Client: My target is dehydrogenase/reductase SDR family member 4: MSTASSAKKLAGKVAIVTGSTEGIGYAIAERLAQDGAKVVVSSRKEDKVNQATSRLAAQGLDVIGAPCHVGKAEDRANLIKLVIDKLGGIDILVSNAGMNPVMAPVLDTPEAAWDKIFDINVKSAFLLTKEIVPHLEKRGGGSIVYVSSIAAYQSFPLLGAYSVSKTALLGLTRAVAEQVAPLNIRVNCIAPGIIKTKFSEALWKEPSIEAAILPQVPQKRLGTPEDCAGVVSFLVSDDARYVTGENVPVAGGFFCKL

My starting binder is a nanobody: QLQLVESGGGLVQAGGSLRLSCTASGSYVTMGWFRQGPGKEREFVAVIGRFAARAYYVDSVKGRFTISRDNAKNTLYLQMNSLKSEDTAVYYCAASVYEDDEWYTYWGKGTRVTVSS

Here is the predicted structure of the unmutated complex.
Amino acid sequence: MSTASSAKKLAGKVAIVTGSTEGIGYAIAERLAQDGAKVVVSSRKEDKVNQATSRLAAQGLDVIGAPCHVGKAEDRANLIKLVIDKLGGIDILVSNAGMNPVMAPVLDTPEAAWDKIFDINVKSAFLLTKEIVPHLEKRGGGSIVYVSSIAAYQSFPLLGAYSVSKTALLGLTRAVAEQVAPLNIRVNCIAPGIIKTKFSEALWKEPSIEAAILPQVPQKRLGTPEDCAGVVSFLVSDDARYVTGENVPVAGGFFCKL
Amino acid sequence: QLQLVESGGGLVQAGGSLRLSCTASGSYVTMGWFRQGPGKEREFVAVIGRFAARAYYVDSVKGRFTISRDNAKNTLYLQMNSLKSEDTAVYYCAASVYEDDEWYTYWGKGTRVTVSS
Repeated sequence: MSTASSAKKLAGKVAIVTGSTEGIGYAIAERLAQDGAKVVVSSRKEDKVNQATSRLAAQGLDVIGAPCHVGKAEDRANLIKLVIDKLGGIDILVSNAGMNPVMAPVLDTPEAAWDKIFDINVKSAFLLTKEIVPHLEKRGGGSIVYVSSIAAYQSFPLLGAYSVSKTALLGLTRAVAEQVAPLNIRVNCIAPGIIKTKFSEALWKEPSIEAAILPQVPQKRLGTPEDCAGVVSFLVSDDARYVTGENVPVAGGFFCKL
Repeated sequence: QLQLVESGGGLVQAGGSLRLSCTASGSYVTMGWFRQGPGKEREFVAVIGRFAARAYYVDSVKGRFTISRDNAKNTLYLQMNSLKSEDTAVYYCAASVYEDDEWYTYWGKGTRVTVSS
């Protein structure tokens, strides 16, 4: 009887991680590749994709790069075609690409900016899901993870329209999960708190009431991209096979308090 | 391109007051104040929205600082009272602008505030 070592938990899986050239998305891509997946690193700028892909490949990780502006239909189609052609299928989508928060209270948001925020943060996630689900079905199932924010649960005054868009992802998670569950496709969401990243320090330093947030974090520290990546690793694995339609705050206990 | 010019910094004793000004050369969505203390990263201080004129502050300055604006002069103010040594920093004016389907943040060159004991 063989005592073979355990296969890595994502061995044989193909994962697409959008917005994965820096920050949380990069840490997710790195972690899923460390777990044995073949990972597609993607963002809108080719030089950033090449840099991130090379860095991960130098670690011996199984990655390819694919530039993609998630708001553009041709770019999404090209991304999917590339992954099918090179890797043979899709098992995991991590939809992390989104528009960065900017300093604007909700009613101060120009109509055009509102439209753009929703186009990138909500509509593109919906469209990419719609386009990828048939490929997950062909593989016999799969997993989708949206990356929301604690802004989805609590108003941060200077992140007005951004907060609304991140709340919408919670609804998308539940609606898609219900529809695709019969296809053996699970759909979940993480809601990161304040995450310290080398490349997105301006983001976590936006006027989102940082000083008020940290005292309300029971763990008394900022999160790391790796804190988020570990939760995504679980959610896309077979250990999460009965977890779908859920949103998981990754915020150091932020929501334990009234 | 939007230009932001800060003024009003200087040397002041603890407990004293200063008023900072920032004049914008054009239109913006939101304008506010940030600061960068010695050896520290830039941090949010205060912002005031155009709609409803609601002001938001970092906790450490609440009750001591008041942000306001004069729309006729396209100028943002920061009234800083009861100053403490930890308020020593370069104070930057920042504005968010939405143009050509993109967000931009413009920064002034900053004005230095030194609070001595």

Where do they meet?

Consultant: With each chain numbered sequentially, without an antibody scheme, the nanobody covers hydrophobic target loops around Met99, Val102, Met103 and Leu158, plus helical residues including Asp108, Ala112, Ala113 and Lys116. All structures and outcomes here are computed predictions, plausible but unconfirmed by measurement.

Client: Does Thr30Leu with Tyr98Met reduce the binder's affinity?

Consultant: Yes, predicted affinity falls sharply. Binder Thr30 hydrogen-bonds to the target's Met103 backbone, while Tyr98 lies against target Ala112, Ala113 and Lys116. The variant has no reliable pose, so neither edit can be singled out.

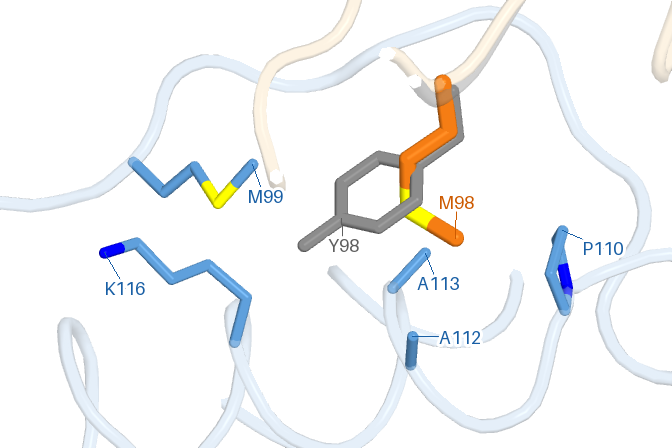
Tyr98Met overlaid on the earlier pose near target Ala112, Ala113 and Lys116, with the old side chain gray, the new orange and the target blue. Dashes in these pictures mark polar contacts in a single prediction; the text counts only contacts that most of the models share.

Client: Would Val29Tyr with Val47Ile hurt the binder's grip?

Consultant: Yes, it would greatly weaken predicted binding. Binder Val29 meets target Pro110, and Val47 meets target Met103 and Leu158. Added bulk may be responsible, but the variant cannot be placed confidently.

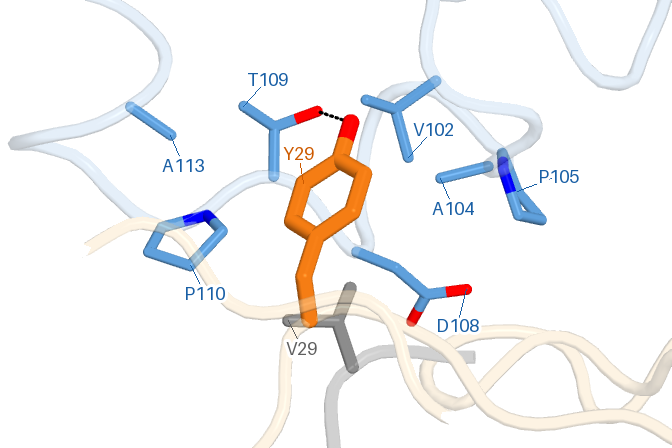
Val29Tyr beside target Pro105, Asp108 and Pro110.

Client: Assume Thr30Arg and Ser96Ile are introduced. Is binding predicted to drop?

Consultant: Yes, it's predicted to drop steeply. Both original residues hydrogen-bond to the target's Met103 backbone, and no dependable pose emerges for their replacements. Two setbacks now involve enlarging binder position 30, suggesting limited room there.

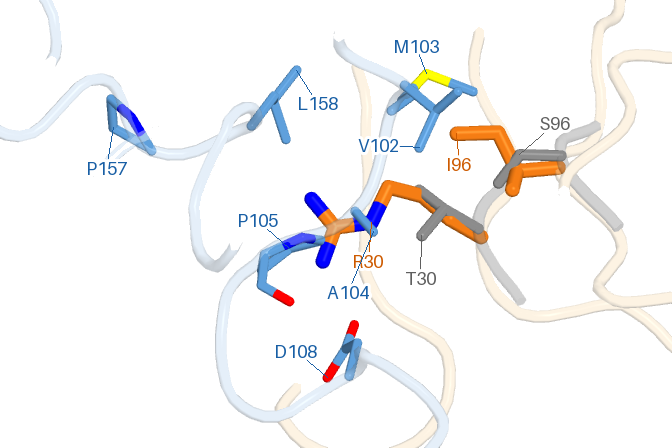
Thr30Arg and Ser96Ile overlaid on the earlier pose around target Val102 and Met103.

Client: Would swapping the running best, still the start, for the Ala52Val and Tyr98Trp variant improve our hit?

Consultant: Yes, a predicted improvement, and both edits carry forward. Trp98 keeps the tyrosine's partners and adds target Met99 and Pro110, whereas Val52 only grazes target Asp108. The broader ring probably helps by covering more nonpolar surface, though the edits aren't separated. Binder Glu41 meanwhile loses its salt bridge to target Lys205.

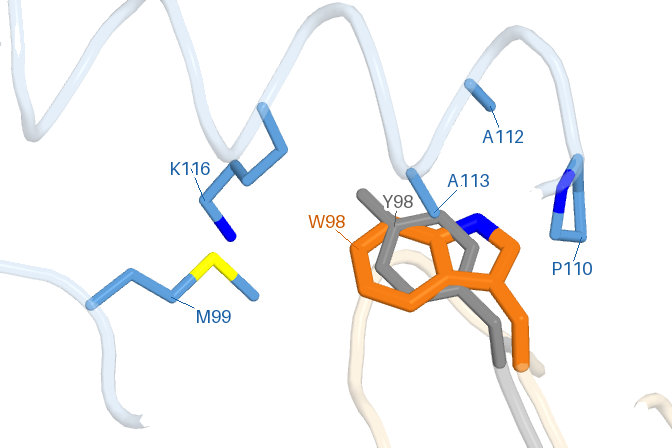
Tyr98Trp among target Met99, Pro110, Ala112, Ala113 and Lys116.

Client: Does Arg50Lys with Ser96Leu reduce affinity?

Consultant: No, predicted affinity increases, making this the running best. Lys50 retains the backbone hydrogen bond to target Asp108. Leu96 trades serine's hydrogen bond to target Met103 for contact with target Val102, which suggests that a hydrophobic side chain suits this loop.

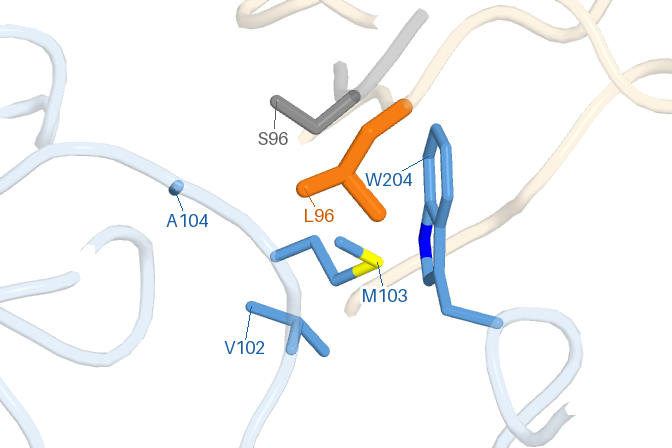
Ser96Leu near target Val102, Met103 and Trp204.

Client: Would Trp98Leu with Trp103Phe hurt the grip?

Consultant: Yes, modelled binding weakens. Leu98 reaches target Ala112 and Ala113 but loses Met99 and Lys116. Phe103 keeps target Val102 and Ala113 and adds Met99, so shrinking position 98 looks the likelier cause.

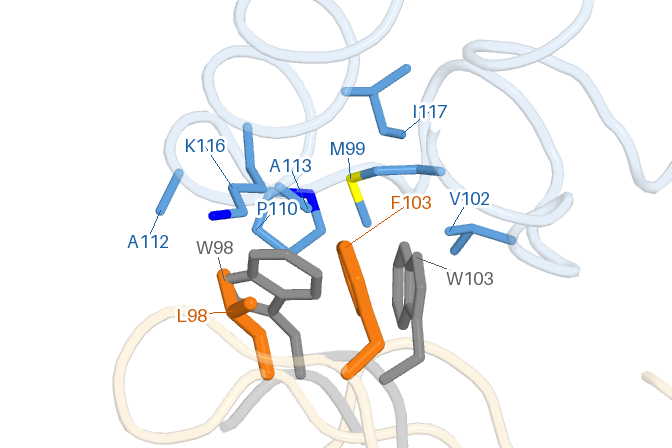
Trp98Leu and Trp103Phe near target Met99, Val102, Ala113 and Lys116.

Client: Assume Arg54Thr and Thr105Glu go in. Is binding predicted to drop?

Consultant: No, it's predicted to rise, and both join the running best. Binder position 54 has no lasting contact either way, and 105 touches target Leu203 as before, so their contacts don't explain the gain. Elsewhere, binder Thr30 switches its hydrogen bond from target Met103 to Asp108, and both it and binder Tyr56 gain target Pro105.

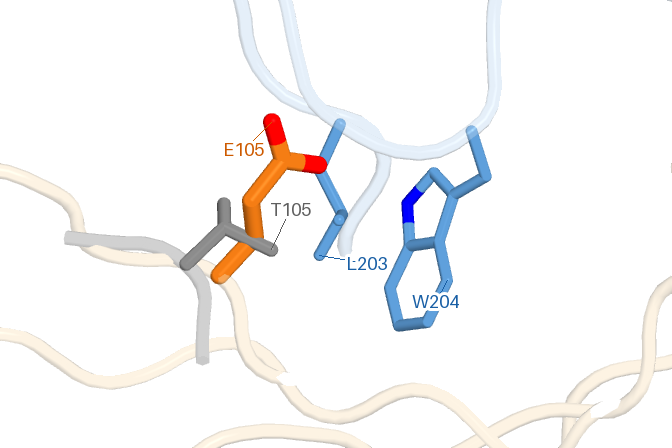
Thr105Glu beside target Leu203 and Trp204.

Client: Would switching to the Gly49Tyr and Trp98Asp variant improve our hit?

Consultant: No, a large predicted setback, with no trustworthy pose. Gly49 skims target Pro105 and Asp108, where a ring may not fit. Aspartate also puts a small, charged group where Trp98 covers the target's methionine and alanines. Either could be costly.

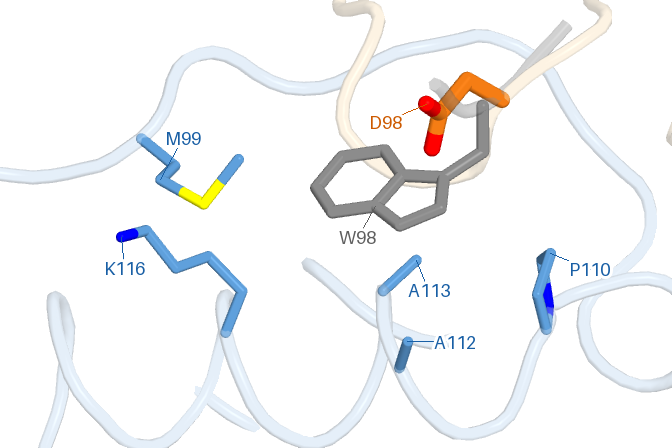
Trp98Asp overlaid on the earlier pose near target Met99, Ala113 and Lys116.

Client: Does Val29Lys with Met31Phe reduce affinity?

Consultant: Yes, computed affinity decreases greatly. Lys29 keeps target Pro110 but loses Asp108, and Phe31 lacks methionine's faint contact with target Trp204. Binder Thr30 loses target Pro105 and Asp108, and binder Glu102 loses its salt bridge to target Arg44, so the damage may be partly indirect.

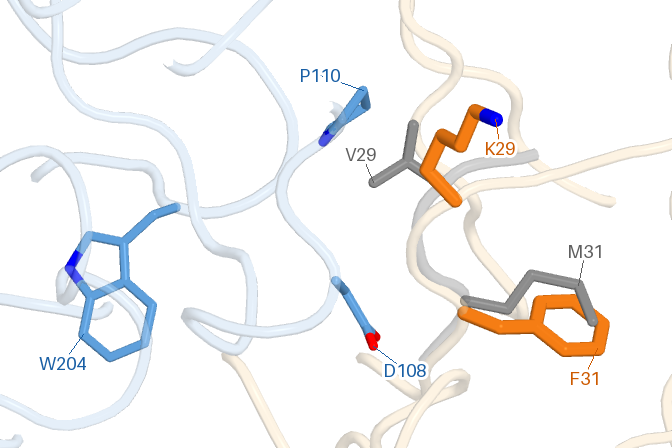
Val29Lys and Met31Phe with target Asp108, Pro110 and Trp204.

Client: Would Tyr56Val with Ala94Leu loosen the grip?

Consultant: Yes, binding is expected to weaken. Tyr56 spans target Pro105, Pro157 and Leu158, while valine reaches only Leu158. Leu94 loses alanine's contact with target Trp204, which binder Phe34 and Leu96 also release. Both patches may contribute.

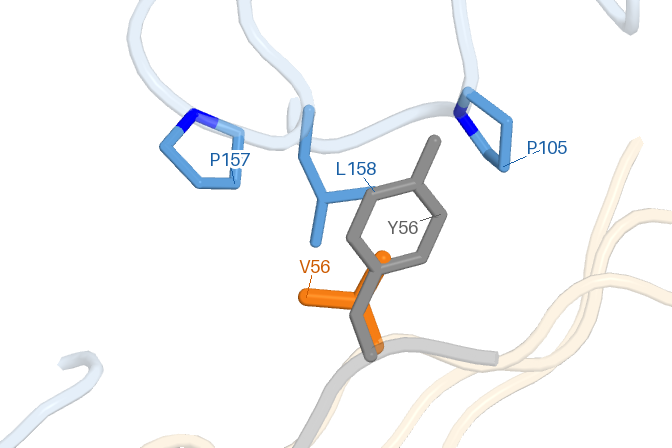
Tyr56Val beside target Pro105, Pro157 and Leu158.

Client: Suppose Val47Ile and Glu102Lys are introduced. Is binding predicted to drop?

Consultant: No, it's predicted to stay about level, so the running best stands. Ile47 adds target Met103, Pro105 and Trp204 to valine's Leu158, while Lys102 forfeits the salt bridge to target Arg44. Gain and loss may cancel, or both may matter little.

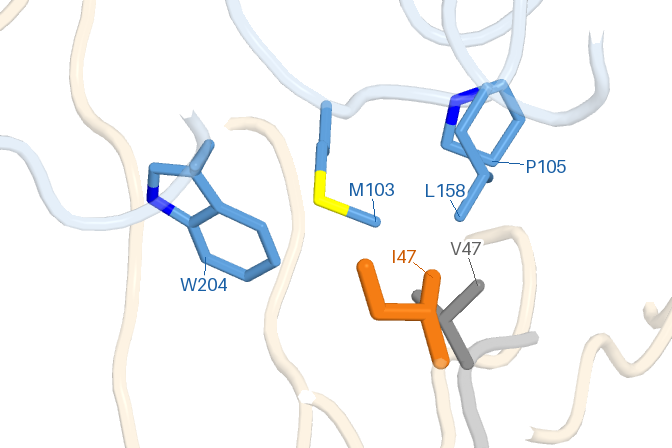
Val47Ile among target Met103, Pro105, Leu158 and Trp204.

Client: Would swapping the running best for the Gly32Lys and Phe51Glu variant improve our hit?

Consultant: No, it's a lateral change in predicted binding, and neither edit stays. Glu51 keeps the contact with target Leu107 and the backbone hydrogen bond to Asp108, so the ring seems dispensable. Lys32 gains a hydrogen bond to the target's Met103 backbone, perhaps offset by binder Phe34, Ala94 and Leu96 losing target Trp204.

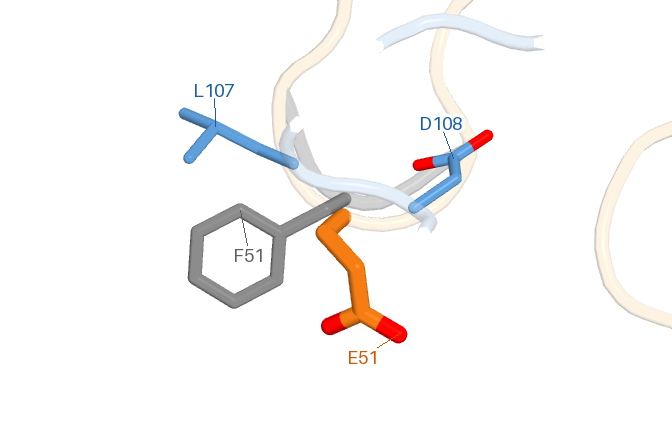
Phe51Glu beside target Leu107 and Asp108.

Client: Does Gly49Lys with Tyr56Phe reduce affinity?

Consultant: Yes, predicted affinity plunges, leaving the pose uncertain. Phenylalanine preserves the ring that lies on the target's prolines, though the hydroxyl could matter. As in the Gly49Tyr round, I suspect crowding near target Pro105 and Asp108.

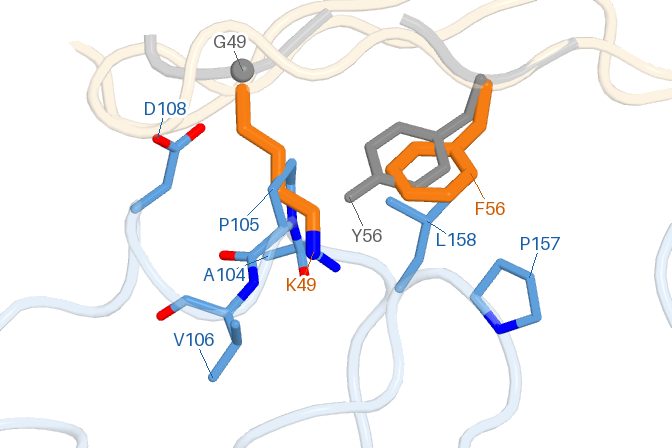
Gly49Lys and Tyr56Phe overlaid on the earlier pose near target Pro105, Asp108 and Pro157.

Client: Would Gly32Arg with Tyr56Ile hurt the grip?

Consultant: Yes, it would weaken modelled binding. Ile56 keeps target Pro157 and Leu158 but loses Pro105. Gly32 brushes target Trp204, whereas arginine brushes Met103, and binder Phe34, Ala94 and Leu96 again lose Trp204. Long side chains at 32 may disturb that cluster.

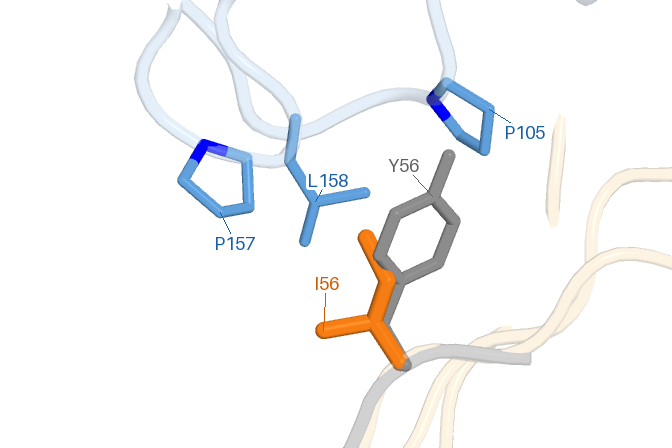
Tyr56Ile beside target Pro105, Pro157 and Leu158.

Client: Assume Leu96Val and Trp98Leu are introduced. Is binding predicted to drop?

Consultant: Yes, it's predicted to drop sharply. Val96 retains target Val102, Leu203 and Trp204, but Leu98 loses target Met99 and Ala112. Binder Val29 and Thr30 also let go of target Asp108. Leucine again seems too small at 98, although the shorter Val96 may share the blame.

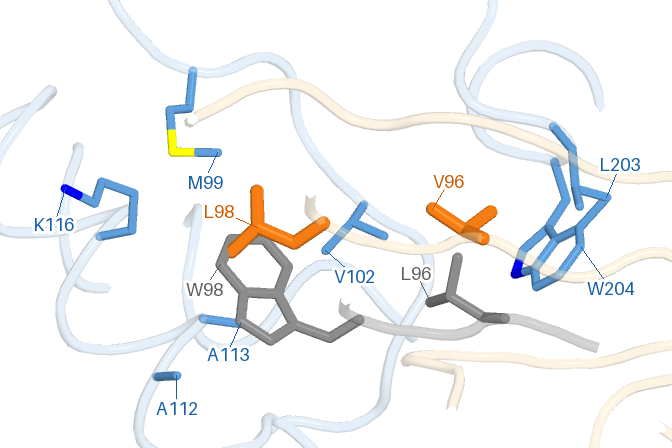
Leu96Val and Trp98Leu with target Met99, Val102, Ala112 and Trp204.

Client: Which design ranks highest overall?

Consultant: The one carrying Arg50Lys, Ala52Val, Arg54Thr, Ser96Leu, Tyr98Trp and Thr105Glu: QLQLVESGGGLVQAGGSLRLSCTASGSYVTMGWFRQGPGKEREFVAVIGKFVATAYYVDSVKGRFTISRDNAKNTLYLQMNSLKSEDTAVYYCAALVWEDDEWYEYWGKGTRVTVSS

Its predicted binding is far better than the start's, with moderate confidence in the interface.

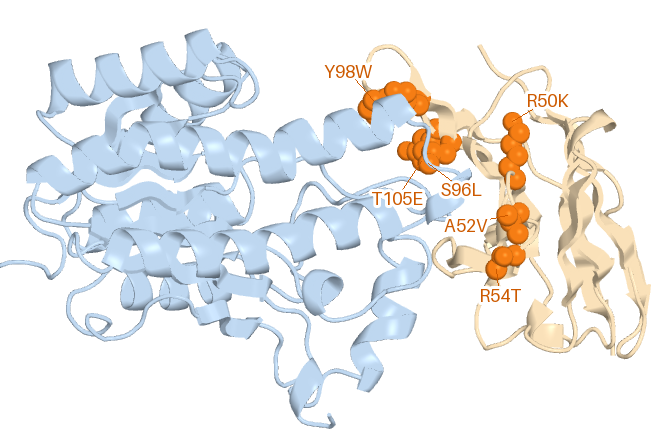
The final complex, with the target pale blue, the binder pale orange and side chains differing from the start as orange spheres.

Client: What does this target want from a binder?

Consultant: The predictions favor broad hydrophobic coverage: Trp98 across target Met99, Ala112, Ala113 and Lys116; Leu96 against target Val102, Leu203 and Trp204; and Tyr56 over target Pro105, Pro157 and Leu158. Target Asp108 supplies a polar anchor, hydrogen-bonding with binder Thr30 and through backbone bonds with positions 50 and 51.

They disfavor smaller side chains at binder 98, aliphatic ones at 56, and extra bulk at 29, 30, 49 or 94, while 51 and 102 appear more tolerant. Because every round pairs two edits, each of these preferences remains an inference.